# Mutating a minibinder against a Papaver BAR domain-containing protein

Target, a BAR domain-containing protein from Papaver: MESKTKALKSASENLRNLANECEKEVEPEKRQLKDAVQKGNTRQIEKHTKNLVQIRHEAVNYRQIANRIDSMVDYFDNEPEHSAVLNSIPAIVESINSSVATGNPKKMVKAMNKIEKHYFDKEVVAKFKSSSATESTPTFMSEDEKPHNWFDIFKVQNLIYLG

Starting binder: SLVERLLASPGPPSREQLKAAYRSLVIQLKAAGSDEEVGKVLMQAHRVRKKFRQGLSDDDPSAVDELAELSDEIEAAEAQ

Here is the predicted structure of the unmutated complex.
Amino acid sequence: MESKTKALKSASENLRNLANECEKEVEPEKRQLKDAVQKGNTRQIEKHTKNLVQIRHEAVNYRQIANRIDSMVDYFDNEPEHSAVLNSIPAIVESINSSVATGNPKKMVKAMNKIEKHYFDKEVVAKFKSSSATESTPTFMSEDEKPHNWFDIFKVQNLIYLG
Amino acid sequence: SLVERLLASPGPPSREQLKAAYRSLVIQLKAAGSDEEVGKVLMQAHRVRKKFRQGLSDDDPSAVDELAELSDEIEAAEAQ
């Protein structure tokens, strides 16, 4: 039991490490943005703003998938009679790792949806998505604060000040 | 290694260097014997993508499409 779920826990930790790496990229990018603003270099302002948006999007994506994996681990810990699905954990982990290696957020989310649909009942999948959605909508990232274009992003001062 | 040289080199990688780096990383991922090794490979893949994106991010929206196309090409080759 624990050794099989250990691989899922490790996959979740690897994703959190990737998210943490994204967070380390934020401060250098903010410094370059502040410098571009001071110099009035509009091209560099746009470049560094786009990079900050992308860095945040990647970090959120890694954390959301890690949260869904953690929910799977919690499910296995609380429902020990699902031994057939436990034997599929190596295949689940391999699929997750392959999708993360591509770096395509849409492919990563699609892979998670396929895994959940293939291995779990619809009711259980709803629980995974509910838990992830709750953590994926923090106070500073409401529906009104989702980026629409580069200029709307500056309304969300939280990107610059969250470091 | 190829990936380490790519990450250390100045300037953006070419599309062919990126393809070669991803092929190497996929091989390393399949050969990984521990969760720590998997984590290192995924981190290197992230850094390769970052390096490529930074080199093409100067108002070039095709950089995202090129990474997606490259990922699809690699997946198709690995399915064989």

All structures and binding outcomes here are computed predictions, with no affinity measurements behind them.

1. In the starting binder, D35 hydrogen-bonds to target S10 and R49 to target Y62, while R47 and R53 form salt bridges with target E21 and E58. What happens with D35L, R47F, R49L and R53K? Prediction: a large loss in binding, so the starting design stays. K53 keeps its salt bridge, but the three hydrophobic replacements only pack, and binder H46 loses its hydrogen bond to target E25. Removing so many polar links probably explains the loss.

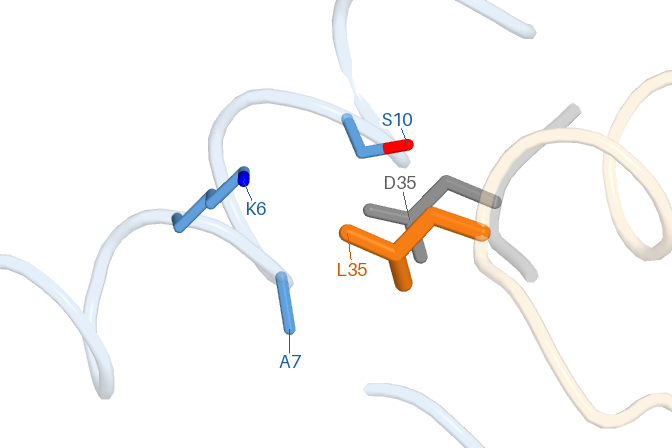
Binder D35L beside target K6, A7 and S10, with the old side chain gray, the new one orange and target residues blue. Dashes in these pictures mark polar contacts in a single prediction; some don't hold up in repeat predictions, and the text doesn't count them.

2. Besides bonding to target Y62, binder R49 packs against target G103, while binder S71 grazes target T102 and K107. How do R49Q and S71L fare? Prediction: they sharply impair binding and are dropped. Q49 misses Y62, L71 hardly reaches T102, and binder E75 loses its salt bridge to target K107. Glutamine may be too short to replace arginine, although neither mutation is tested alone.

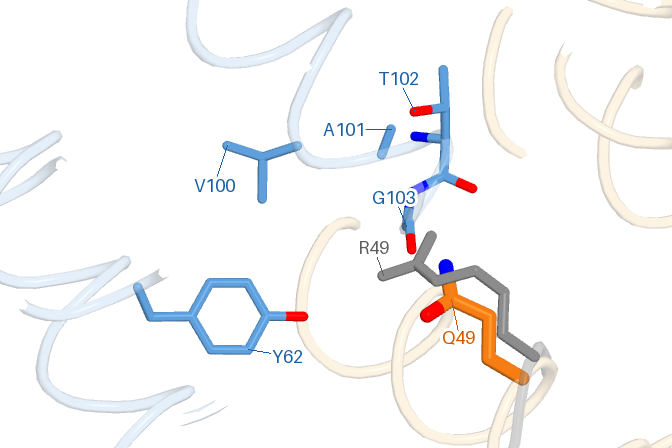
Binder R49Q with target Y62, V100, A101, T102 and G103.

3. Binder V38 rests against target N97, and binder L42 against target N97, V100 and A101. What follows from enlarging both with V38I and L42F? Prediction: a large loss, and neither is kept. I38 makes only glancing contact, while F42 leaves A101 and reaches target N14, L15 and L18. The ring touches more residues but may wedge the helices out of their preferred fit.

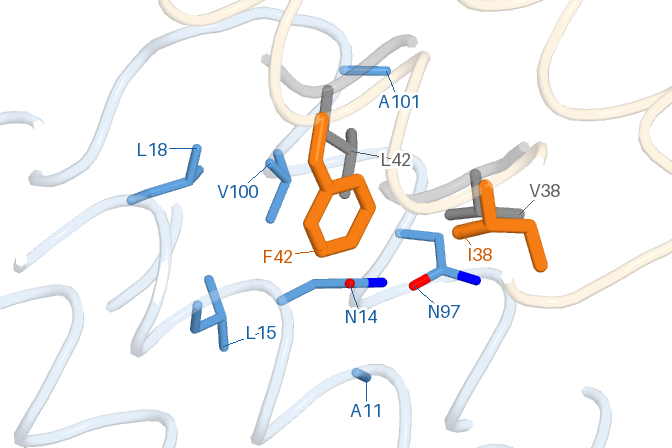
Binder L42F and V38I with target N14, L15, L18, N97, V100 and A101.

4. Binder L29 packs against target N97, and binder D59 brushes target R43. What do L29E and D59E do? Prediction: binding is about the same, so the starting design remains. Binder E59 has no lasting contact. Binder E29 packs against target N97 and A101 and hydrogen-bonds to target S98, but repulsion from nearby target E94 may cancel the benefit.

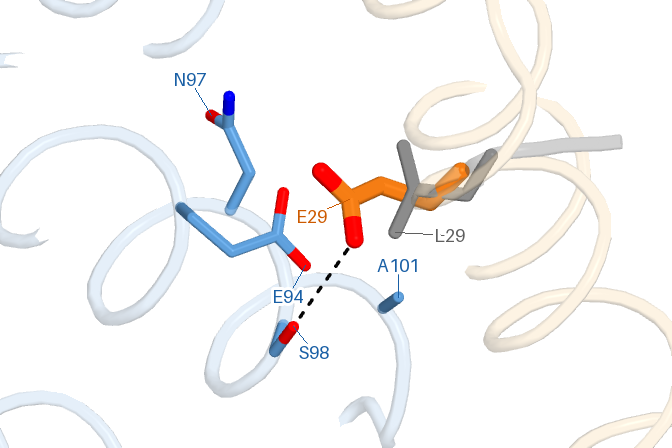
Binder L29E with target E94, N97, S98 and A101.

5. Binder R47 pairs with target E21, binder S71 grazes target T102 and K107, and binder D60 and S62 have no steady contacts. What is the effect of R47K, D60S, S62Q and S71N? Prediction: no real change, and none is adopted. Binder K47 scarcely meets E21, N71 only skims T102, and the other two stay out of contact. The E21 salt bridge appears dispensable, at least with a positive charge still at position 47.

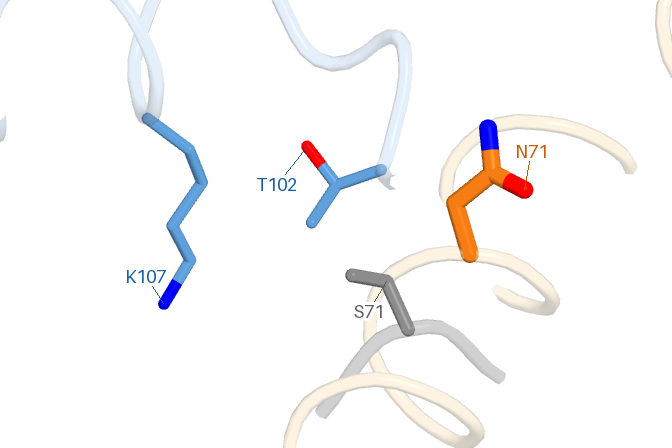
Binder S71N with target T102 and K107.

6. Binder D35 hydrogen-bonds to target S10, while binder H46 packs against target L18 and hydrogen-bonds to target E25. How does binding respond to D35E and H46Y? Prediction: it holds level, and the starting design stays. Binder E35 finds hydrogen bonds with target N14 and N97. Y46 keeps both histidine contacts and adds packing against target E21, C22 and E58. Both sites seem to tolerate a larger side chain that can still hydrogen-bond.

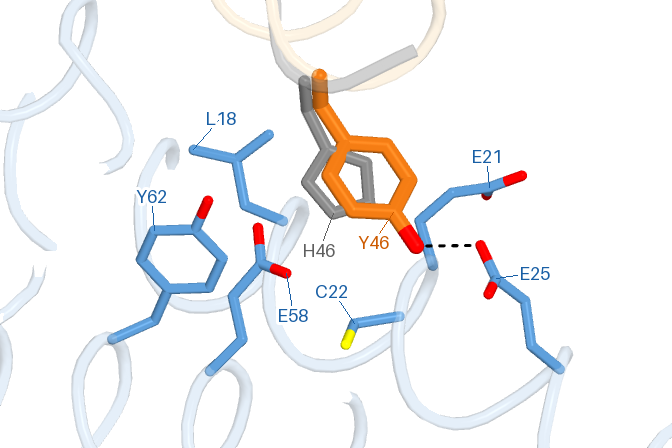
Binder H46Y with target L18, E21, C22, E25, E58 and Y62.

7. Binder Y22 lightly touches target A101 and T102, and binder V64, in helix 4, has no steady contact. What comes of Y22F and V64I? Prediction: a gain, making this the best design so far. F22 only grazes A101, but I64 packs against target Q54 and K106 and forms a backbone hydrogen bond with target N104. Binder S71 also bonds to the T102 backbone. A better-seated helix 4 is a plausible cause, though the mutations are not separated.

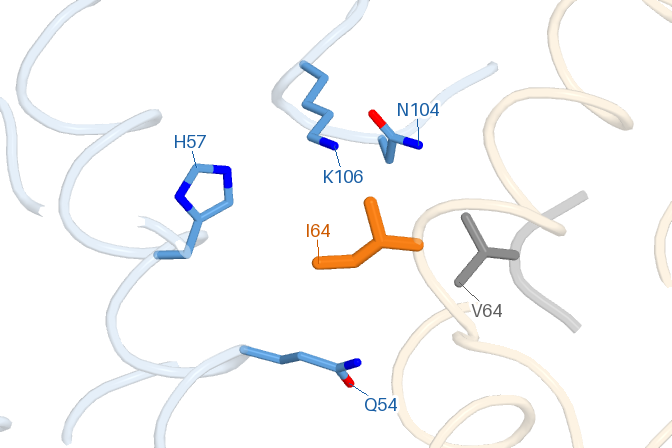
Binder V64I with target Q54, H57, N104 and K106.

8. Binder A45 packs against target A101, while binder D60 has no stable partner. What if the best design so far takes A45M and D60E? Prediction: binding is essentially unchanged, and both are set aside. M45 meets the same alanine and E60 finds nothing. Gains at binder M43 and R47 may offset lost packing at binder L29 and the lost bond from R49 to target Y62.

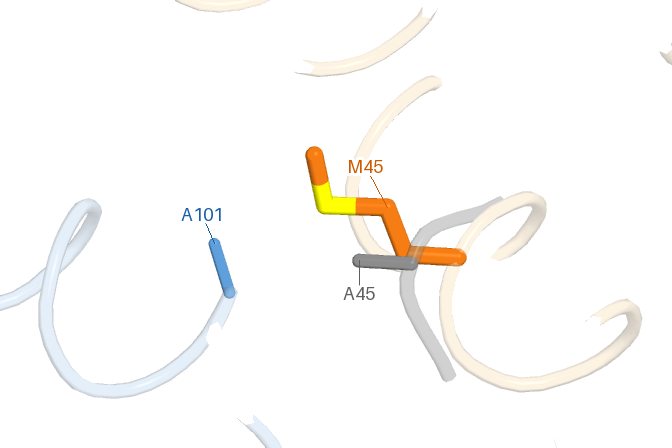
Binder A45M with target A101.

9. In the binder, M43 packs against target L18 and E21, H46 bonds to target E25, A68 skims target N104 and K107, and S71 bonds to the target's T102 backbone. How do M43H, H46M, A68T and S71A perform? Prediction: a large loss, so all are discarded. T68 gains a hydrogen bond to N104, but H43 packs only against L18, and M46 and A71 give up their hydrogen bonds. Those missing links may matter, particularly since the tolerated Y46 preserved the one to E25.

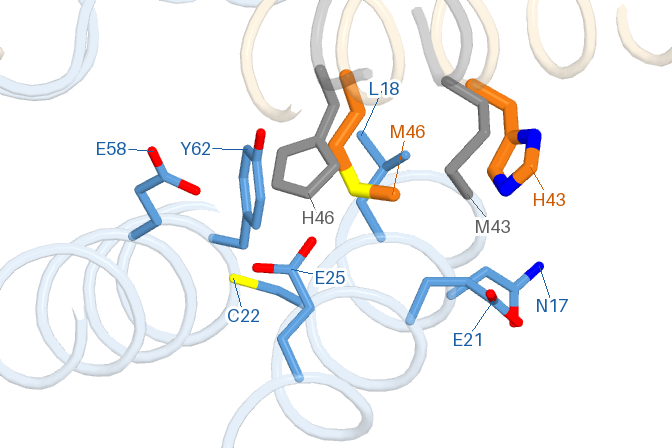
Binder H46M and M43H with target N17, L18, E21, C22, E25, E58 and Y62.

10. Next to binder S71 and its bond to the target's T102 backbone, binder D72 forms a salt bridge with target K107. What results from S71D and D72E? Prediction: they impair binding and are not kept. D71 switches its hydrogen bonding to target N104, while E72 barely reaches K107. Keeping the negative charge is apparently not enough, as the longer side chain may position it poorly.

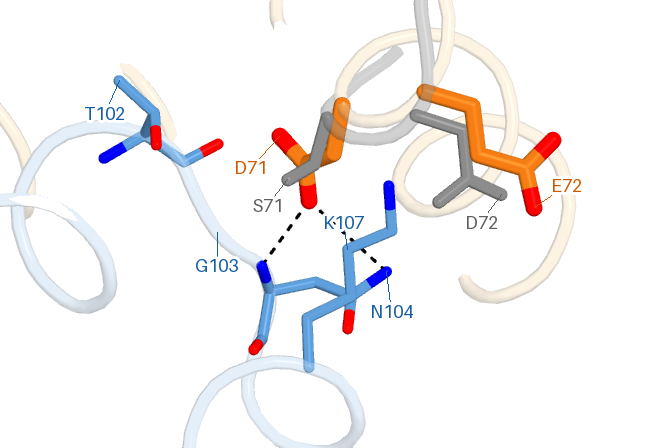
Binder S71D and D72E with target T102, G103, N104 and K107.

11. Binder L25, in helix 2, has no steady target contact, and binder A45, in helix 3, sits against target A101. What do L25A and A45F bring? Prediction: improved binding, and both enter the best design so far. F45 still packs against A101 and A25 stays out of contact. Binder F22 now packs against target A101 and T102, and binder K30 against target E94, although L29, V38 and R49 each lose a contact. Pairing a smaller side chain with a larger one may let helix 2 settle differently.

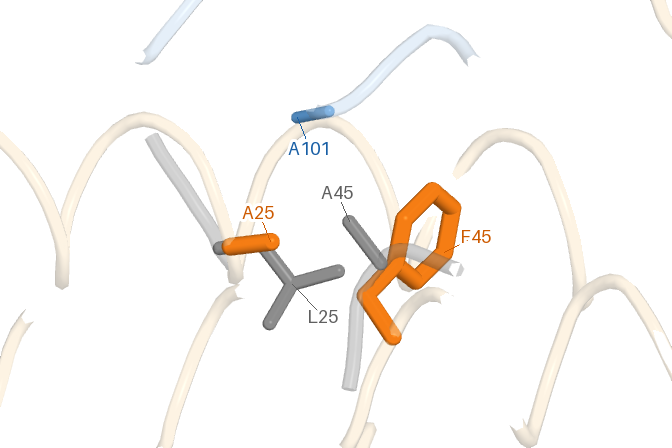
Binder A45F and L25A with target A101.

12. Binder Q54 hydrogen-bonds to target E29 and, through backbone, to target K47, while binder E75 pairs with target K107. What happens with Q54P and E75R? Prediction: a large loss, and the variant is rejected. No reliable bound arrangement emerges, so its contacts are unknown. Proline could disrupt helix 3, and arginine would put a positive charge beside K107.

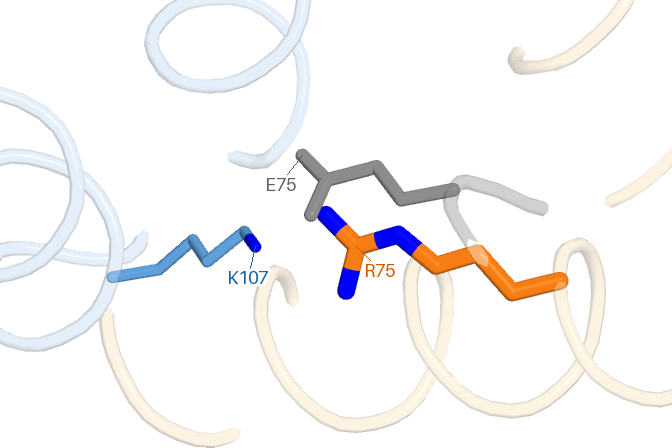
Binder E75R near target K107, with the variant overlaid on the earlier design's pose.

13. Binder K30 lies against target E94, and binder F45 against target A101. Where do K30Q and F45Y lead? Prediction: to a steep loss, leaving the best design so far unchanged. Q30 hardly touches E94, while Y45 still meets A101. Binder R49 and L67 lose packing against target T102, as does binder A68 against target N104. Either the missing positive charge or a hydroxyl in a nonpolar spot could be responsible.

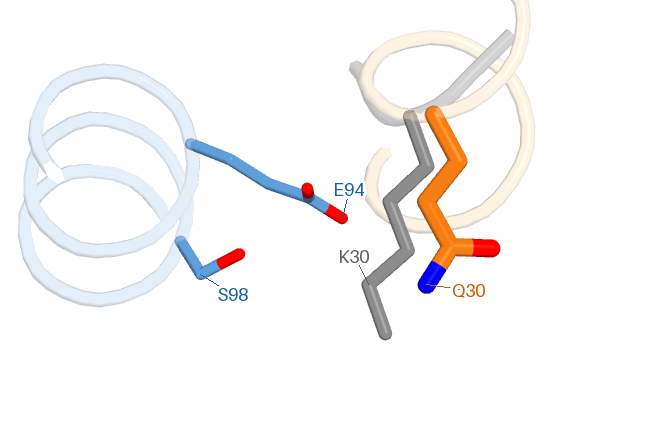
Binder K30Q with target E94 and S98.

14. Binder F22 packs against target A101 and T102, and binder L42 against target V100 and A101, while binder R47 and D72 pair with target E21 and K107. What is the result of F22Y, L42F, R47G and D72S? Prediction: binding is greatly impaired, and none is retained. Y22 keeps its contacts, but both salt bridges vanish and F42 again shifts from A101 toward target N14 and L18. This second loss involving F42 suggests a size limit, although glycine may also weaken helix 3.

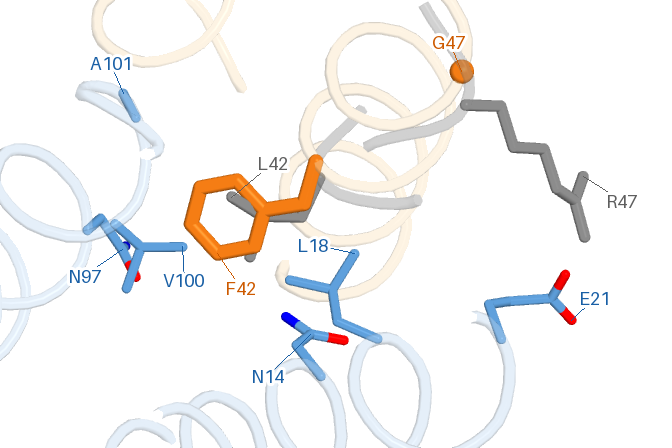
Binder L42F and R47G with target N14, L18, E21, N97, V100 and A101.

15. Binder V26 and S71 both graze target S98, and S71 also brushes target T102 and K107. Binder L56, in a loop, makes a backbone hydrogen bond with target K47, and binder D60 has no steady contact. How do V26Y, L56Q, D60Y and S71N fare? Prediction: a gain, and all four carry forward. Q56 loses contact, but Y26 packs against S98, Y60 hydrogen-bonds to target E58, and N71 packs against S98, T102 and K107. Binder E75 also bonds to S98. The wider contact probably helps, though N71 also appeared in variant 5 without a gain.

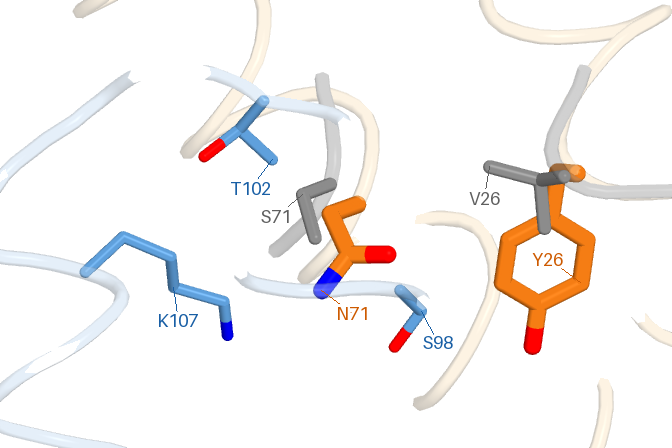
Binder S71N and V26Y with target S98, T102 and K107.

16. Binder R47 pairs with target E21, while binder R53 bridges target E25 and E58 and packs against target Q54. What follows from R47Y and R53S? Prediction: a large loss, so neither is kept. Y47 hydrogen-bonds to E21, but S53 has no lasting contact. Binder Y60 and P61 gain contacts as F22 loses its packing. Removing two positive charges facing this acidic patch is the likely cause.

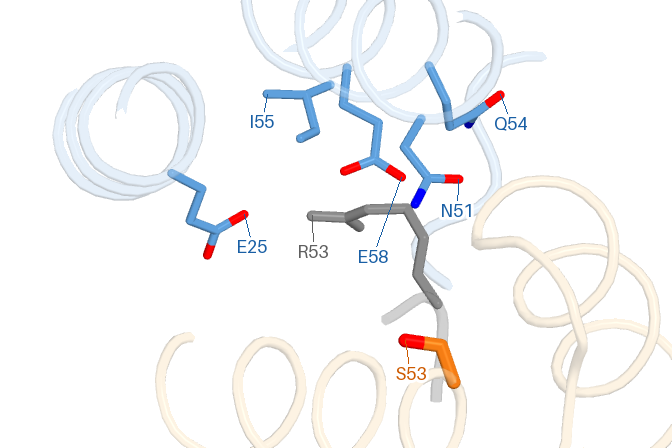
Binder R53S with target E25, N51, Q54, I55 and E58.

The best design overall is variant 15, a large predicted gain over the start. It carries Y22F, L25A, V26Y, A45F, L56Q, D60Y, V64I and S71N.

Final binder: SLVERLLASPGPPSREQLKAAFRSAYIQLKAAGSDEEVGKVLMQFHRVRKKFRQGQSDDYPSAIDELAELNDEIEAAEAQ

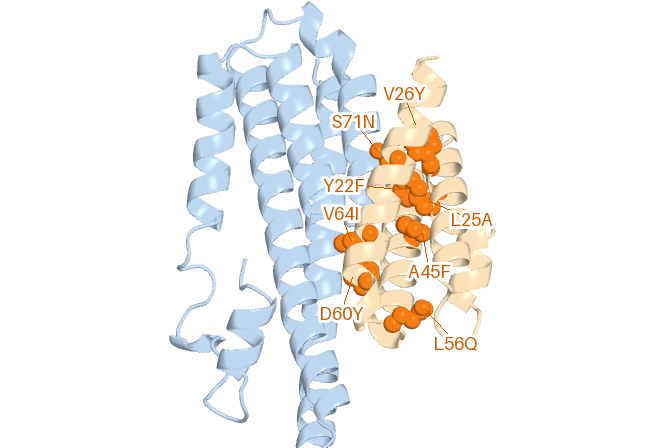
The final complex, with the target pale blue, the binder pale orange and side chains that differ from the start as orange spheres.

What does this target want from a binder? Because every variant combines mutations, single-position preferences are inferences. The predictions favor positive side chains facing target E21, E25 and E58, supplied by binder R47 and R53, and facing target E94, supplied by binder K30. They also favor arginine at binder position 49, reaching target Y62 and the A101 backbone, and acidic D72 and E75 opposite target K107. Binder positions 35 and 46 appear to need hydrogen-bonding side chains.

Around target L18, V100, A101 and T102, the predictions favor fitted hydrophobic packing from binder F22, L42, M43 and F45. Binder Y26, Y60, I64 and N71 extend the interface to target S98, E58 and N104. Changes that accompany predicted losses, and are best avoided, include phenylalanine at binder position 42, uncharged replacements for the interface arginines or K30, proline in helix 3, and a positive charge facing target K107.